Designing an antibody Fv against a bacterial biotin/lipoyl-binding protein

The binder covers a surface of strands and loops on a bacterial biotin/lipoyl-binding protein, where exposed hydrophobic side chains lie among polar and charged ones. All structures and binding effects here come from computation, not measurement, and may be mistaken.

Target sequence: MPGFIRKVLVVNGQTVKKGDRLAVLEAMKMEHALTAPFDGIVKQVFFKEGDRVGQDEIIVKLEAEAKKTT

Starting design: VH: EVKLLESGPGLVAPSESLSITCTISGFSHTKYVASWIRQPPGKGLEWLGVISFEGNTTFNSLFKSRLSITRDNSKSQVFLEMDSLQTDDTAMYYCAKNSVPPNFGYWGQGTSVTVSS VL: EIVMTQSPKFMSTSIGDRVNITCKATQNVLRLVTWYQQKPGQSPQALIFLAKRRITGVPARFTGSGSGTDFTLTINNVKSEDLADYFCLQDYSSEDTFGSGTKLEIK

Predicted structure:
């Protein structure tokens, strides 16, 4: 379903934890939260508030933490 | 206006080390991902690595043993260090900051590094 | 470790022509491909992100297509200002990879 970006809640380079909200989308007159599926770092936000997005659009690219202190 | 400026040594002797500073100005926050890219004369772009705001790094595996990328968020600076330079490391070295969109939305003008005796 | 094989390496064309530049990835990169233009003496500038989305301000004569492993940048109605090197980039993996580049010359 196509929709719109209502809010972008993260910036490039931001650390997030699993479950953190990344963006809010509006589709079919309903708001849907996009949440982080794992702990990581926001590598790239692709869209801004108000942008139209498609059903399978990639909105935010996350990267799992690449280095761990051992 | 976001600006990035690379500052490096210009000339490096073979087997020596390279240090380049990228100074980023023109915006009010420090949460960004910064990357280093180089371009040998007359050739294409080579991605060297990236550093997150928190300091996490990923390097091009071909250069990983010789690269270090660090940052000083209080000064809005990102640093590239490369060891054991040879003549084929001669290139224009760029820093870049991602934007929305895309990756590498802001590039510095580059700093030229020549490896020669 | 993803290699982007870009072709052609060189292209000589005339104003008004249509040009196709291709990139092939060694594995599926979804739509995580960005196209860059580098005019002589300048740093690269993004044209197309997510394989087919134009950056704001980029002329409509630039279009991108593809998904998975095969990607194309098309320049319709080439203009003299399109003299540049063109590069694709994948950012699907943790290591970003540029294509080898295409030099476009205008006769």
């Amino acid at each position: 379903m196509p929709g719109f970006i209502r809010k972008v809640l993260v910036v490039n380079g931001q650390t997030v934890k699993k479950g953190d909200r990344l963006a809010v989308l509006e589709a079919m007159k309903m708001e849907h939260a996009l949440t982080a599926p794992f702990d990581g770092i926001v590598k790239q936000v692709f869209f801004k508030e108000g942008d139209r997005v498609g059903q399978d659009e990639i909105i935010v690219k996350l990267e799992a933490e690449a280095k761990k202190t051992t | 206006e976001v600006k990035l400026l690379e500052s490096g040594p210009g000339l490096v002797a073979p087997s020596e080390s390279l240090s380049i500073t990228c100074t980023i100005s023109g915006f009010s926050h420090t949460k960004y991902v910064a990357s280093w890219i180089r371009q040998p004369p007359g050739k294409g772009l080579e991605w060297l690595g990236v550093i997150s705001f928190e300091g996490n790094t990923t390097f091009n595996s071909l250069f990983k043993s010789r690269l270090s990328i660090t940052r000083d968020n209080s000064k809005s600076q990102v640093f590239l260090e490369m060891d054991s330079l040879q003549t084929d490391d001669t290139a224009m070295y760029y820093c870049a900051k991602n934007s929305v969109p895309p990756n590498f939305g802001y590039w510095g003008q580059g700093t030229s590094v020549t490896v020669s005796s | 470790e993803i290699v982007m094989t870009q072709s052609p390496k060189f292209m000589s064309t005339s104003i008004g022509d249509r040009v196709n530049i291709t990139c092939k990835a060694t594995q599926n990169v979804l739509r995580l491909v960005t196209w860059y233009q580098q005019k002589p003496g300048q740093s690269p500038q993004a044209l197309i992100f997510l394989a087919k989305r134009r950056i704001t301000g980029v002329p409509a004569r630039f279009t991108g297509s593809g998904s998975g492993t095969d990607f194309t940048l098309t320049i319709n109605n080439v203009k003299s200002e399109d003299l540049a090197d063109y590069f694709c980039l994948q950012d699907y993996s943790s290591e970003d990879t540029f294509g080898s580049g295409t030099k476009l010359e205008i006769k």

H: and L: mark the binder's heavy and light chains; residues without a prefix belong to the target. Numbering is sequential along each chain. Each round is made from, and compared with, the reference: the best design so far.

Round 1. Q: What happens when H:Thr57 goes to Leu and L:Leu32 to Tyr? A: Predicted binding is reduced, and the model cannot place the binder reliably. In the reference, H:Thr57 has no lasting target contact, while L:Leu32 in CDR-L1 rests against Phe46 and Ile58. A bulkier tyrosine may crowd that hydrophobic patch, though either swap could be responsible.

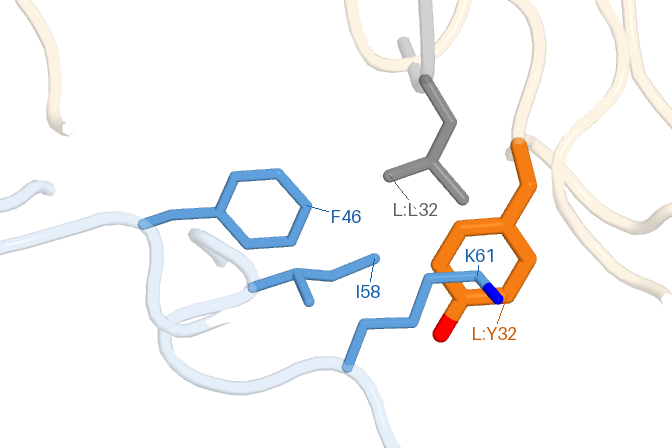
L:Leu32 to Tyr near Phe46, Ile58 and Lys61, with the old side chain gray, the new one orange and target residues blue. Only one of the repeated predictions is pictured each time, with dashes for its possible hydrogen bonds; a bond that most other predictions lack is treated as absent in the text.

Round 2. Q: How do H:Phe59 to Leu and L:Phe49 to His fare? A: The pair reduces predicted binding. H:Phe59 in CDR-H2 makes no consistent contact, but the framework residue L:Phe49 lies against Phe46 and Phe47. The variant has no dependable pose, perhaps because the more polar histidine is a poorer partner for those rings.

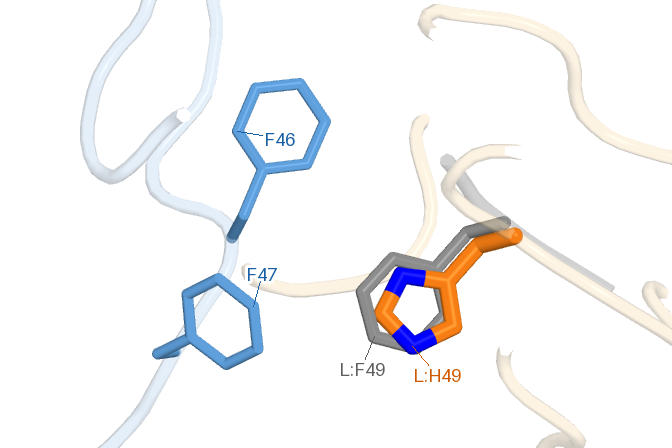
L:Phe49 to His, overlaid on the earlier design's pose, with Phe46 and Phe47.

Round 3. Q: What about L:Phe49 to Arg with L:Ser93 to Arg? A: Predicted binding is again reduced, with the binder's placement uncertain. The first swap puts a charge where an aromatic ring met Phe46 and Phe47. The second alters a CDR-L3 residue whose backbone hydrogen-bonds to Lys43. This round alone cannot separate their effects.

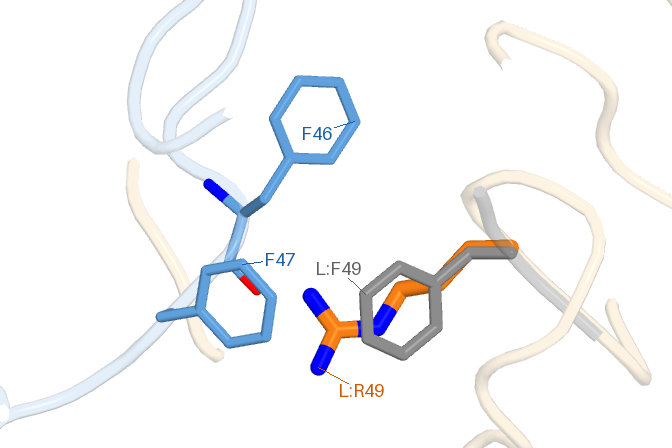
L:Phe49 to Arg, overlaid on the earlier design's pose, beside Phe46 and Phe47.

Round 4. Q: How does CDR-H3 respond to H:Val100 to Asp and H:Pro102 to Gly? A: These swaps lower predicted binding and leave no clear pose. H:Val100 nestles against Val45 and Phe47, whereas H:Pro102 only grazes Gln44. Burying aspartate there is probably costly, and glycine may also loosen the loop.

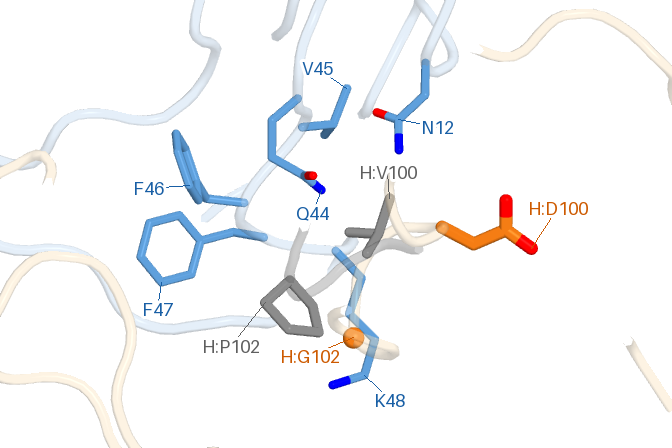
H:Val100 to Asp and H:Pro102 to Gly, with Asn12 and the stretch from Gln44 to Lys48.

Round 5. Q: What does H:Ser99 to His do? A: It reduces predicted binding. The serine's backbone hydrogen-bonds to Asn12 and Gln44, and with histidine the model finds no convincing complex. Histidine offers the same backbone groups, so its larger side chain may simply not fit.

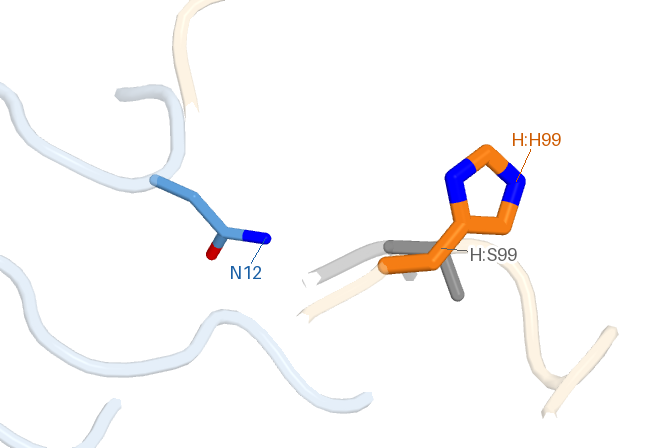
H:Ser99 to His next to Asn12.

Round 6. Q: What follows from L:Arg53 to Glu and L:Ser93 to Thr? A: Predicted binding falls, and the pose is unresolved. L:Arg53 in CDR-L2 leans on Phe47, hydrogen-bonds to the Arg52 backbone and forms a salt bridge with Glu57. Glutamate would likely repel Glu57, although the threonine, at the backbone contact with Lys43, may contribute too.

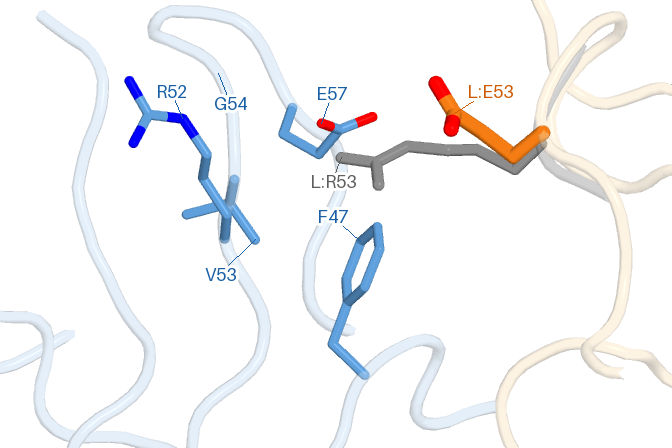
L:Arg53 to Glu, overlaid on the earlier design's pose, near Phe47, Arg52 and Glu57.

Round 7. Q: How do H:Asn56 to Tyr and L:Ser93 to Arg compare? A: Predicted binding is greatly improved, and this design becomes the reference. In CDR-H2, the asparagine touched only Ile41; the broad tyrosine ring also reaches Thr15, Ala66, Lys67 and Lys68. Nearby, H:Phe53 gains contact with Gly13 and Gln14, and H:Gly55 forms a backbone hydrogen bond with Thr69, while L:Asp91 loses its bond to Lys61. L:Arg93 just keeps the backbone bond to Lys43, so tyrosine is the likelier cause, though it is not tested alone. Tolerance of arginine here also suggests that L:Phe49 to Arg was the trouble in round 3.

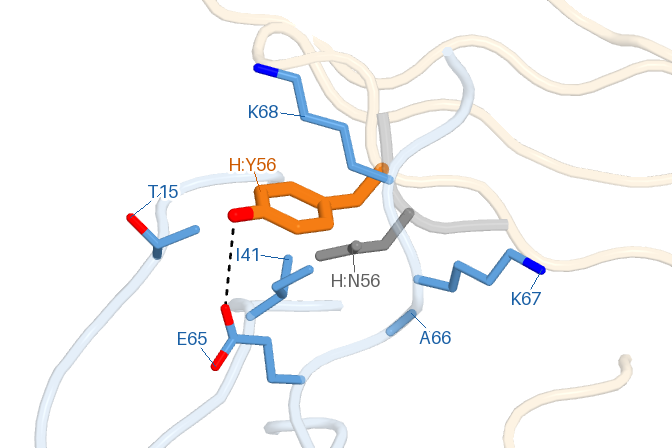
H:Asn56 to Tyr among Thr15, Ile41, Ala66, Lys67 and Lys68.

Round 8. Q: What is the effect of H:Val100 to Thr? A: Predicted binding is reduced. In the new reference, valine contacts Val45, Phe46, Phe47 and Lys48. Threonine keeps Val45 and Phe47 and hydrogen-bonds to Asn12 and the Val45 backbone, but gives up the rest. H:Pro102 picks up Phe46, while H:Asn103 lets go of Gln44. Together with round 4, this suggests the site prefers nonpolar packing to added polarity.

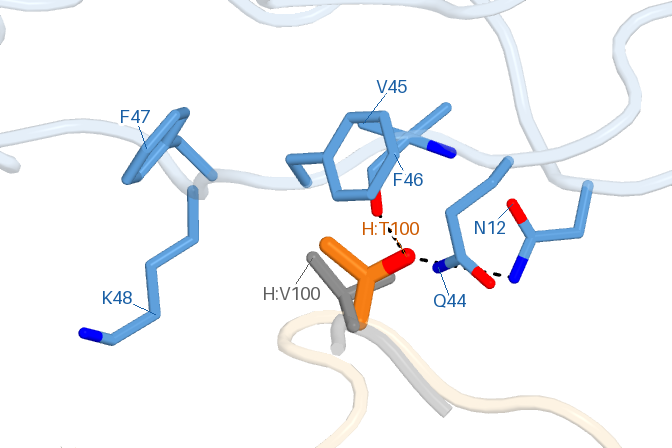
H:Val100 to Thr, with Asn12 and the residues from Gln44 to Lys48.

Round 9. Q: What comes of H:Phe53 to Leu and L:Ser94 to Asp? A: The result is reduced predicted binding. Phenylalanine spans Val11, Gly13 and Gln14, but leucine reaches only Gly13. The backbone bond from L:Ser94 to Glu63 gives way to a close approach of two negative charges. Both changes look unfavorable, and gains elsewhere, such as H:Ser52 meeting Ile41, evidently do not compensate.

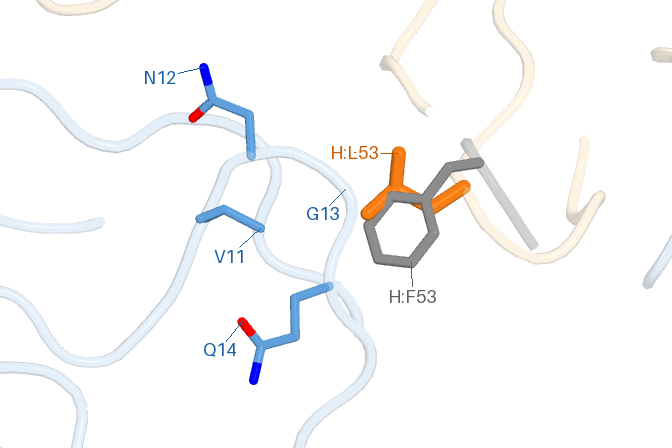
H:Phe53 to Leu beside Val11, Asn12, Gly13 and Gln14.

Round 10. Q: And H:Ser99 to Gln with L:Ser94 to Arg? A: Predicted binding drops sharply, with no trustworthy pose. Both serines bond through their backbones, H:Ser99 to Gln44 and L:Ser94 to Glu63. Glutamine may be too large, as histidine seemed in round 5. Arginine could in principle pair with Glu63, but its own effect cannot be read here.

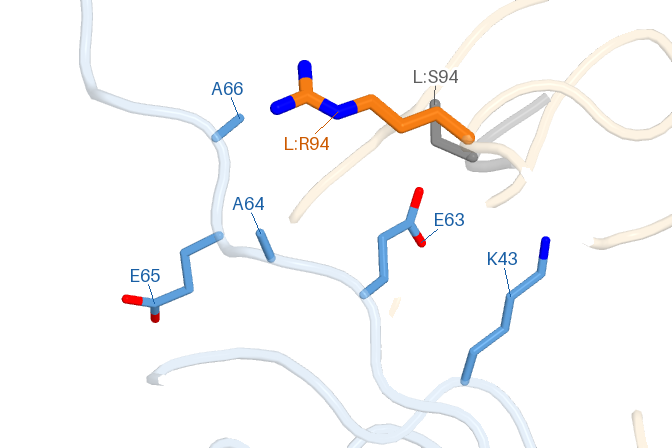
L:Ser94 to Arg near Lys43, Glu63 and Glu65.

Round 11. Q: What do H:Phe53 to His and H:Thr57 to Asn bring? A: They reduce predicted binding greatly, and the complex is no longer well defined. Histidine replaces the hydrophobic ring covering Val11, Gly13 and Gln14. H:Thr57, uninvolved at the start, now hydrogen-bonds to Thr69 and, backbone to backbone, with Lys67. Either swap could unsettle CDR-H2.

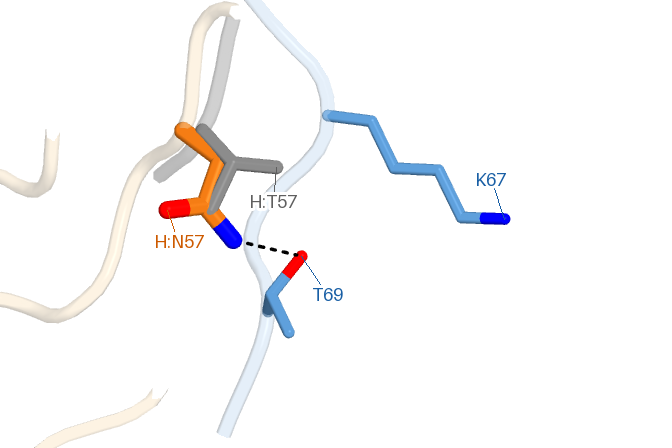
H:Thr57 to Asn alongside Lys67 and Thr69.

Round 12. Q: How does the design fare with H:Asn98 to Ser and L:Arg53 to Ser? A: There is a large reduction in predicted binding. H:Asn98 sits against Asn12, and L:Arg53 engages Phe47, Arg52 and Glu57. No reliable pose emerges, but serine is probably too short for the arginine's contacts and cannot form its salt bridge. The heavy-chain swap may share the blame.

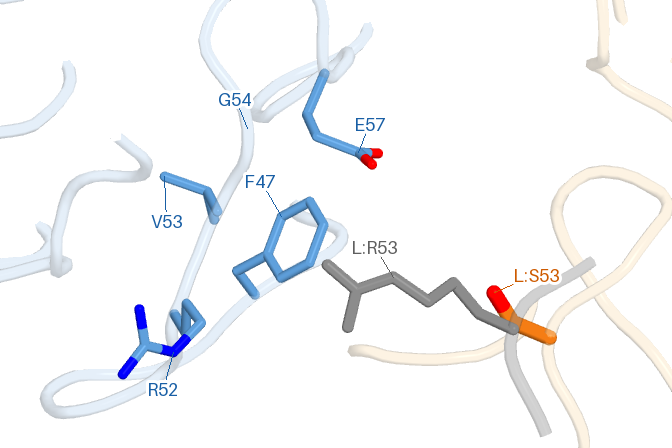
L:Arg53 to Ser, with Phe47, Arg52 and Glu57.

Round 13. Q: What changes with H:Asn103 to Gln? A: Predicted binding is improved, and the swap enters the reference. In CDR-H3, the asparagine lay against Gln44 and bonded to it through its backbone; glutamine only brushes Lys43 and Gln44. Meanwhile H:Asn98 trades contact with Asn12 for a hydrogen bond to Gln44, and the H:Ser99 backbone bonds to Asn12. The residue's own contacts do not explain the gain, which may come from the loop resettling.

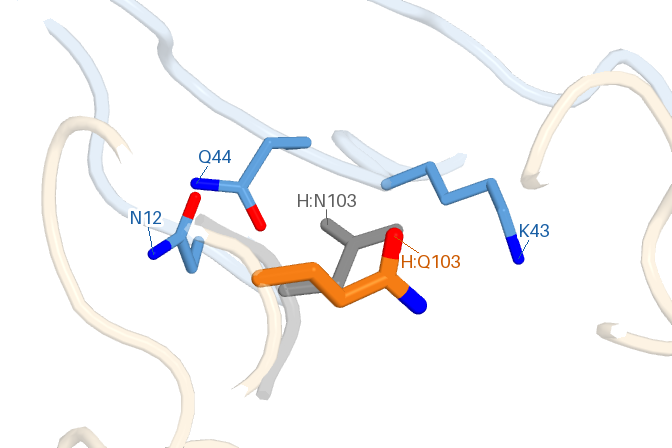
H:Asn103 to Gln near Asn12, Lys43 and Gln44.

Round 14. Q: What happens with H:Ser52 to Asp? A: Predicted binding is much reduced, and the binder has no settled position. This CDR-H2 serine hardly meets Gly13, so lost contacts do not account for the result. A carboxylate might be poorly solvated here or might distort the loop.

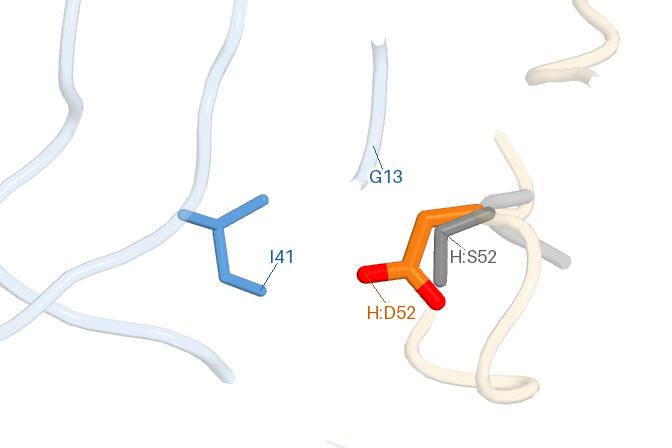
H:Ser52 to Asp, overlaid on the earlier design's pose, with Gly13 and Ile41.

Round 15. Q: What results from H:Gly55 to Ala and L:Asp91 to Leu? A: The pair improves predicted binding and is carried forward. By now H:Gly55 only skims Lys68 and Thr69; alanine restores the backbone hydrogen bond with Thr69, and H:Thr57 adds a bond to the Lys67 backbone. In CDR-L3, L:Asp91 lay loosely near Lys43, Gln44, Phe46 and Lys61, whereas leucine fits against Gln44 and Phe46, plausibly extending the hydrophobic contact. Neither swap can be credited alone.

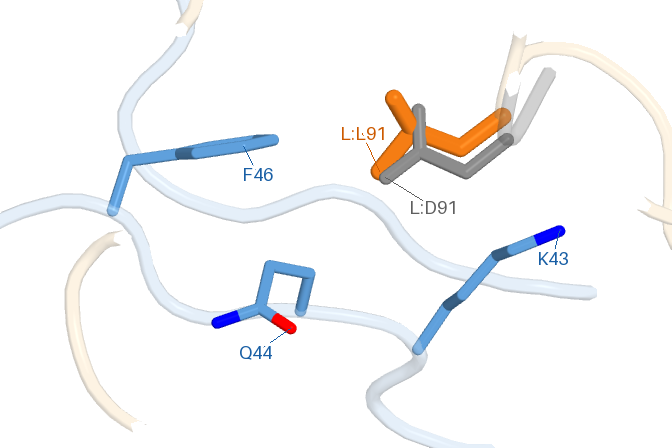
L:Asp91 to Leu beside Lys43, Gln44 and Phe46.

The round 15 design is the best overall, with a confidently modelled interface and predicted binding greatly improved over the start. It carries H:Gly55 to Ala, H:Asn56 to Tyr, H:Asn103 to Gln, L:Asp91 to Leu and L:Ser93 to Arg.

Final design: VH: EVKLLESGPGLVAPSESLSITCTISGFSHTKYVASWIRQPPGKGLEWLGVISFEAYTTFNSLFKSRLSITRDNSKSQVFLEMDSLQTDDTAMYYCAKNSVPPQFGYWGQGTSVTVSS VL: EIVMTQSPKFMSTSIGDRVNITCKATQNVLRLVTWYQQKPGQSPQALIFLAKRRITGVPARFTGSGSGTDFTLTINNVKSEDLADYFCLQLYRSEDTFGSGTKLEIK

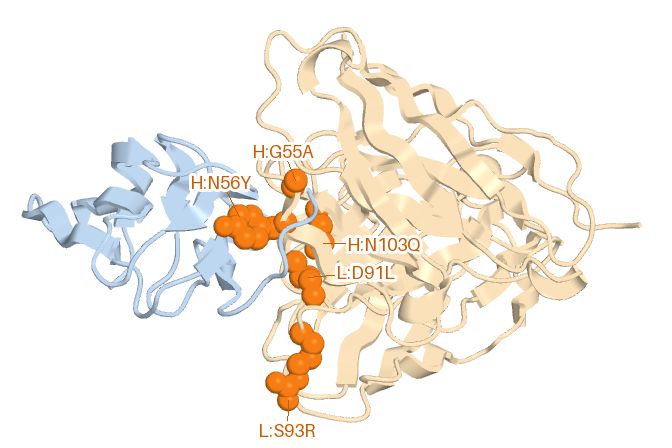
The whole final complex, with the target pale blue, the binder pale orange and side chains that differ from the start as orange spheres.

What does this target want from a binder? The predictions favor hydrophobic cover around Phe46, Phe47 and Ile58, supplied by L:Leu32, L:Phe49, L:Leu50, L:Leu91 and H:Val100. They also favor aromatic rings in CDR-H2: H:Phe53 over Val11, Gly13 and Gln14, and H:Tyr56 against Ile41 and Ala66 to Lys68, with H:Ala55 and H:Thr57 hydrogen-bonding to the target's tail. Opposite charges complete the modelled interface, with L:Arg31 and L:Arg53 facing Glu57 and L:Asp96 facing Lys43. Glutamine is preferred to asparagine at H:103, apparently for indirect reasons.

Single swaps argue for keeping small, neutral serines at H:52 and H:99 and a nonpolar side chain at H:100. Paired swaps, less conclusively, warn against polar or charged replacements for L:Phe49, extra bulk at L:32, giving up H:Phe53, H:Thr57 or L:Arg53, and placing acidic side chains beside Glu57 or Glu63.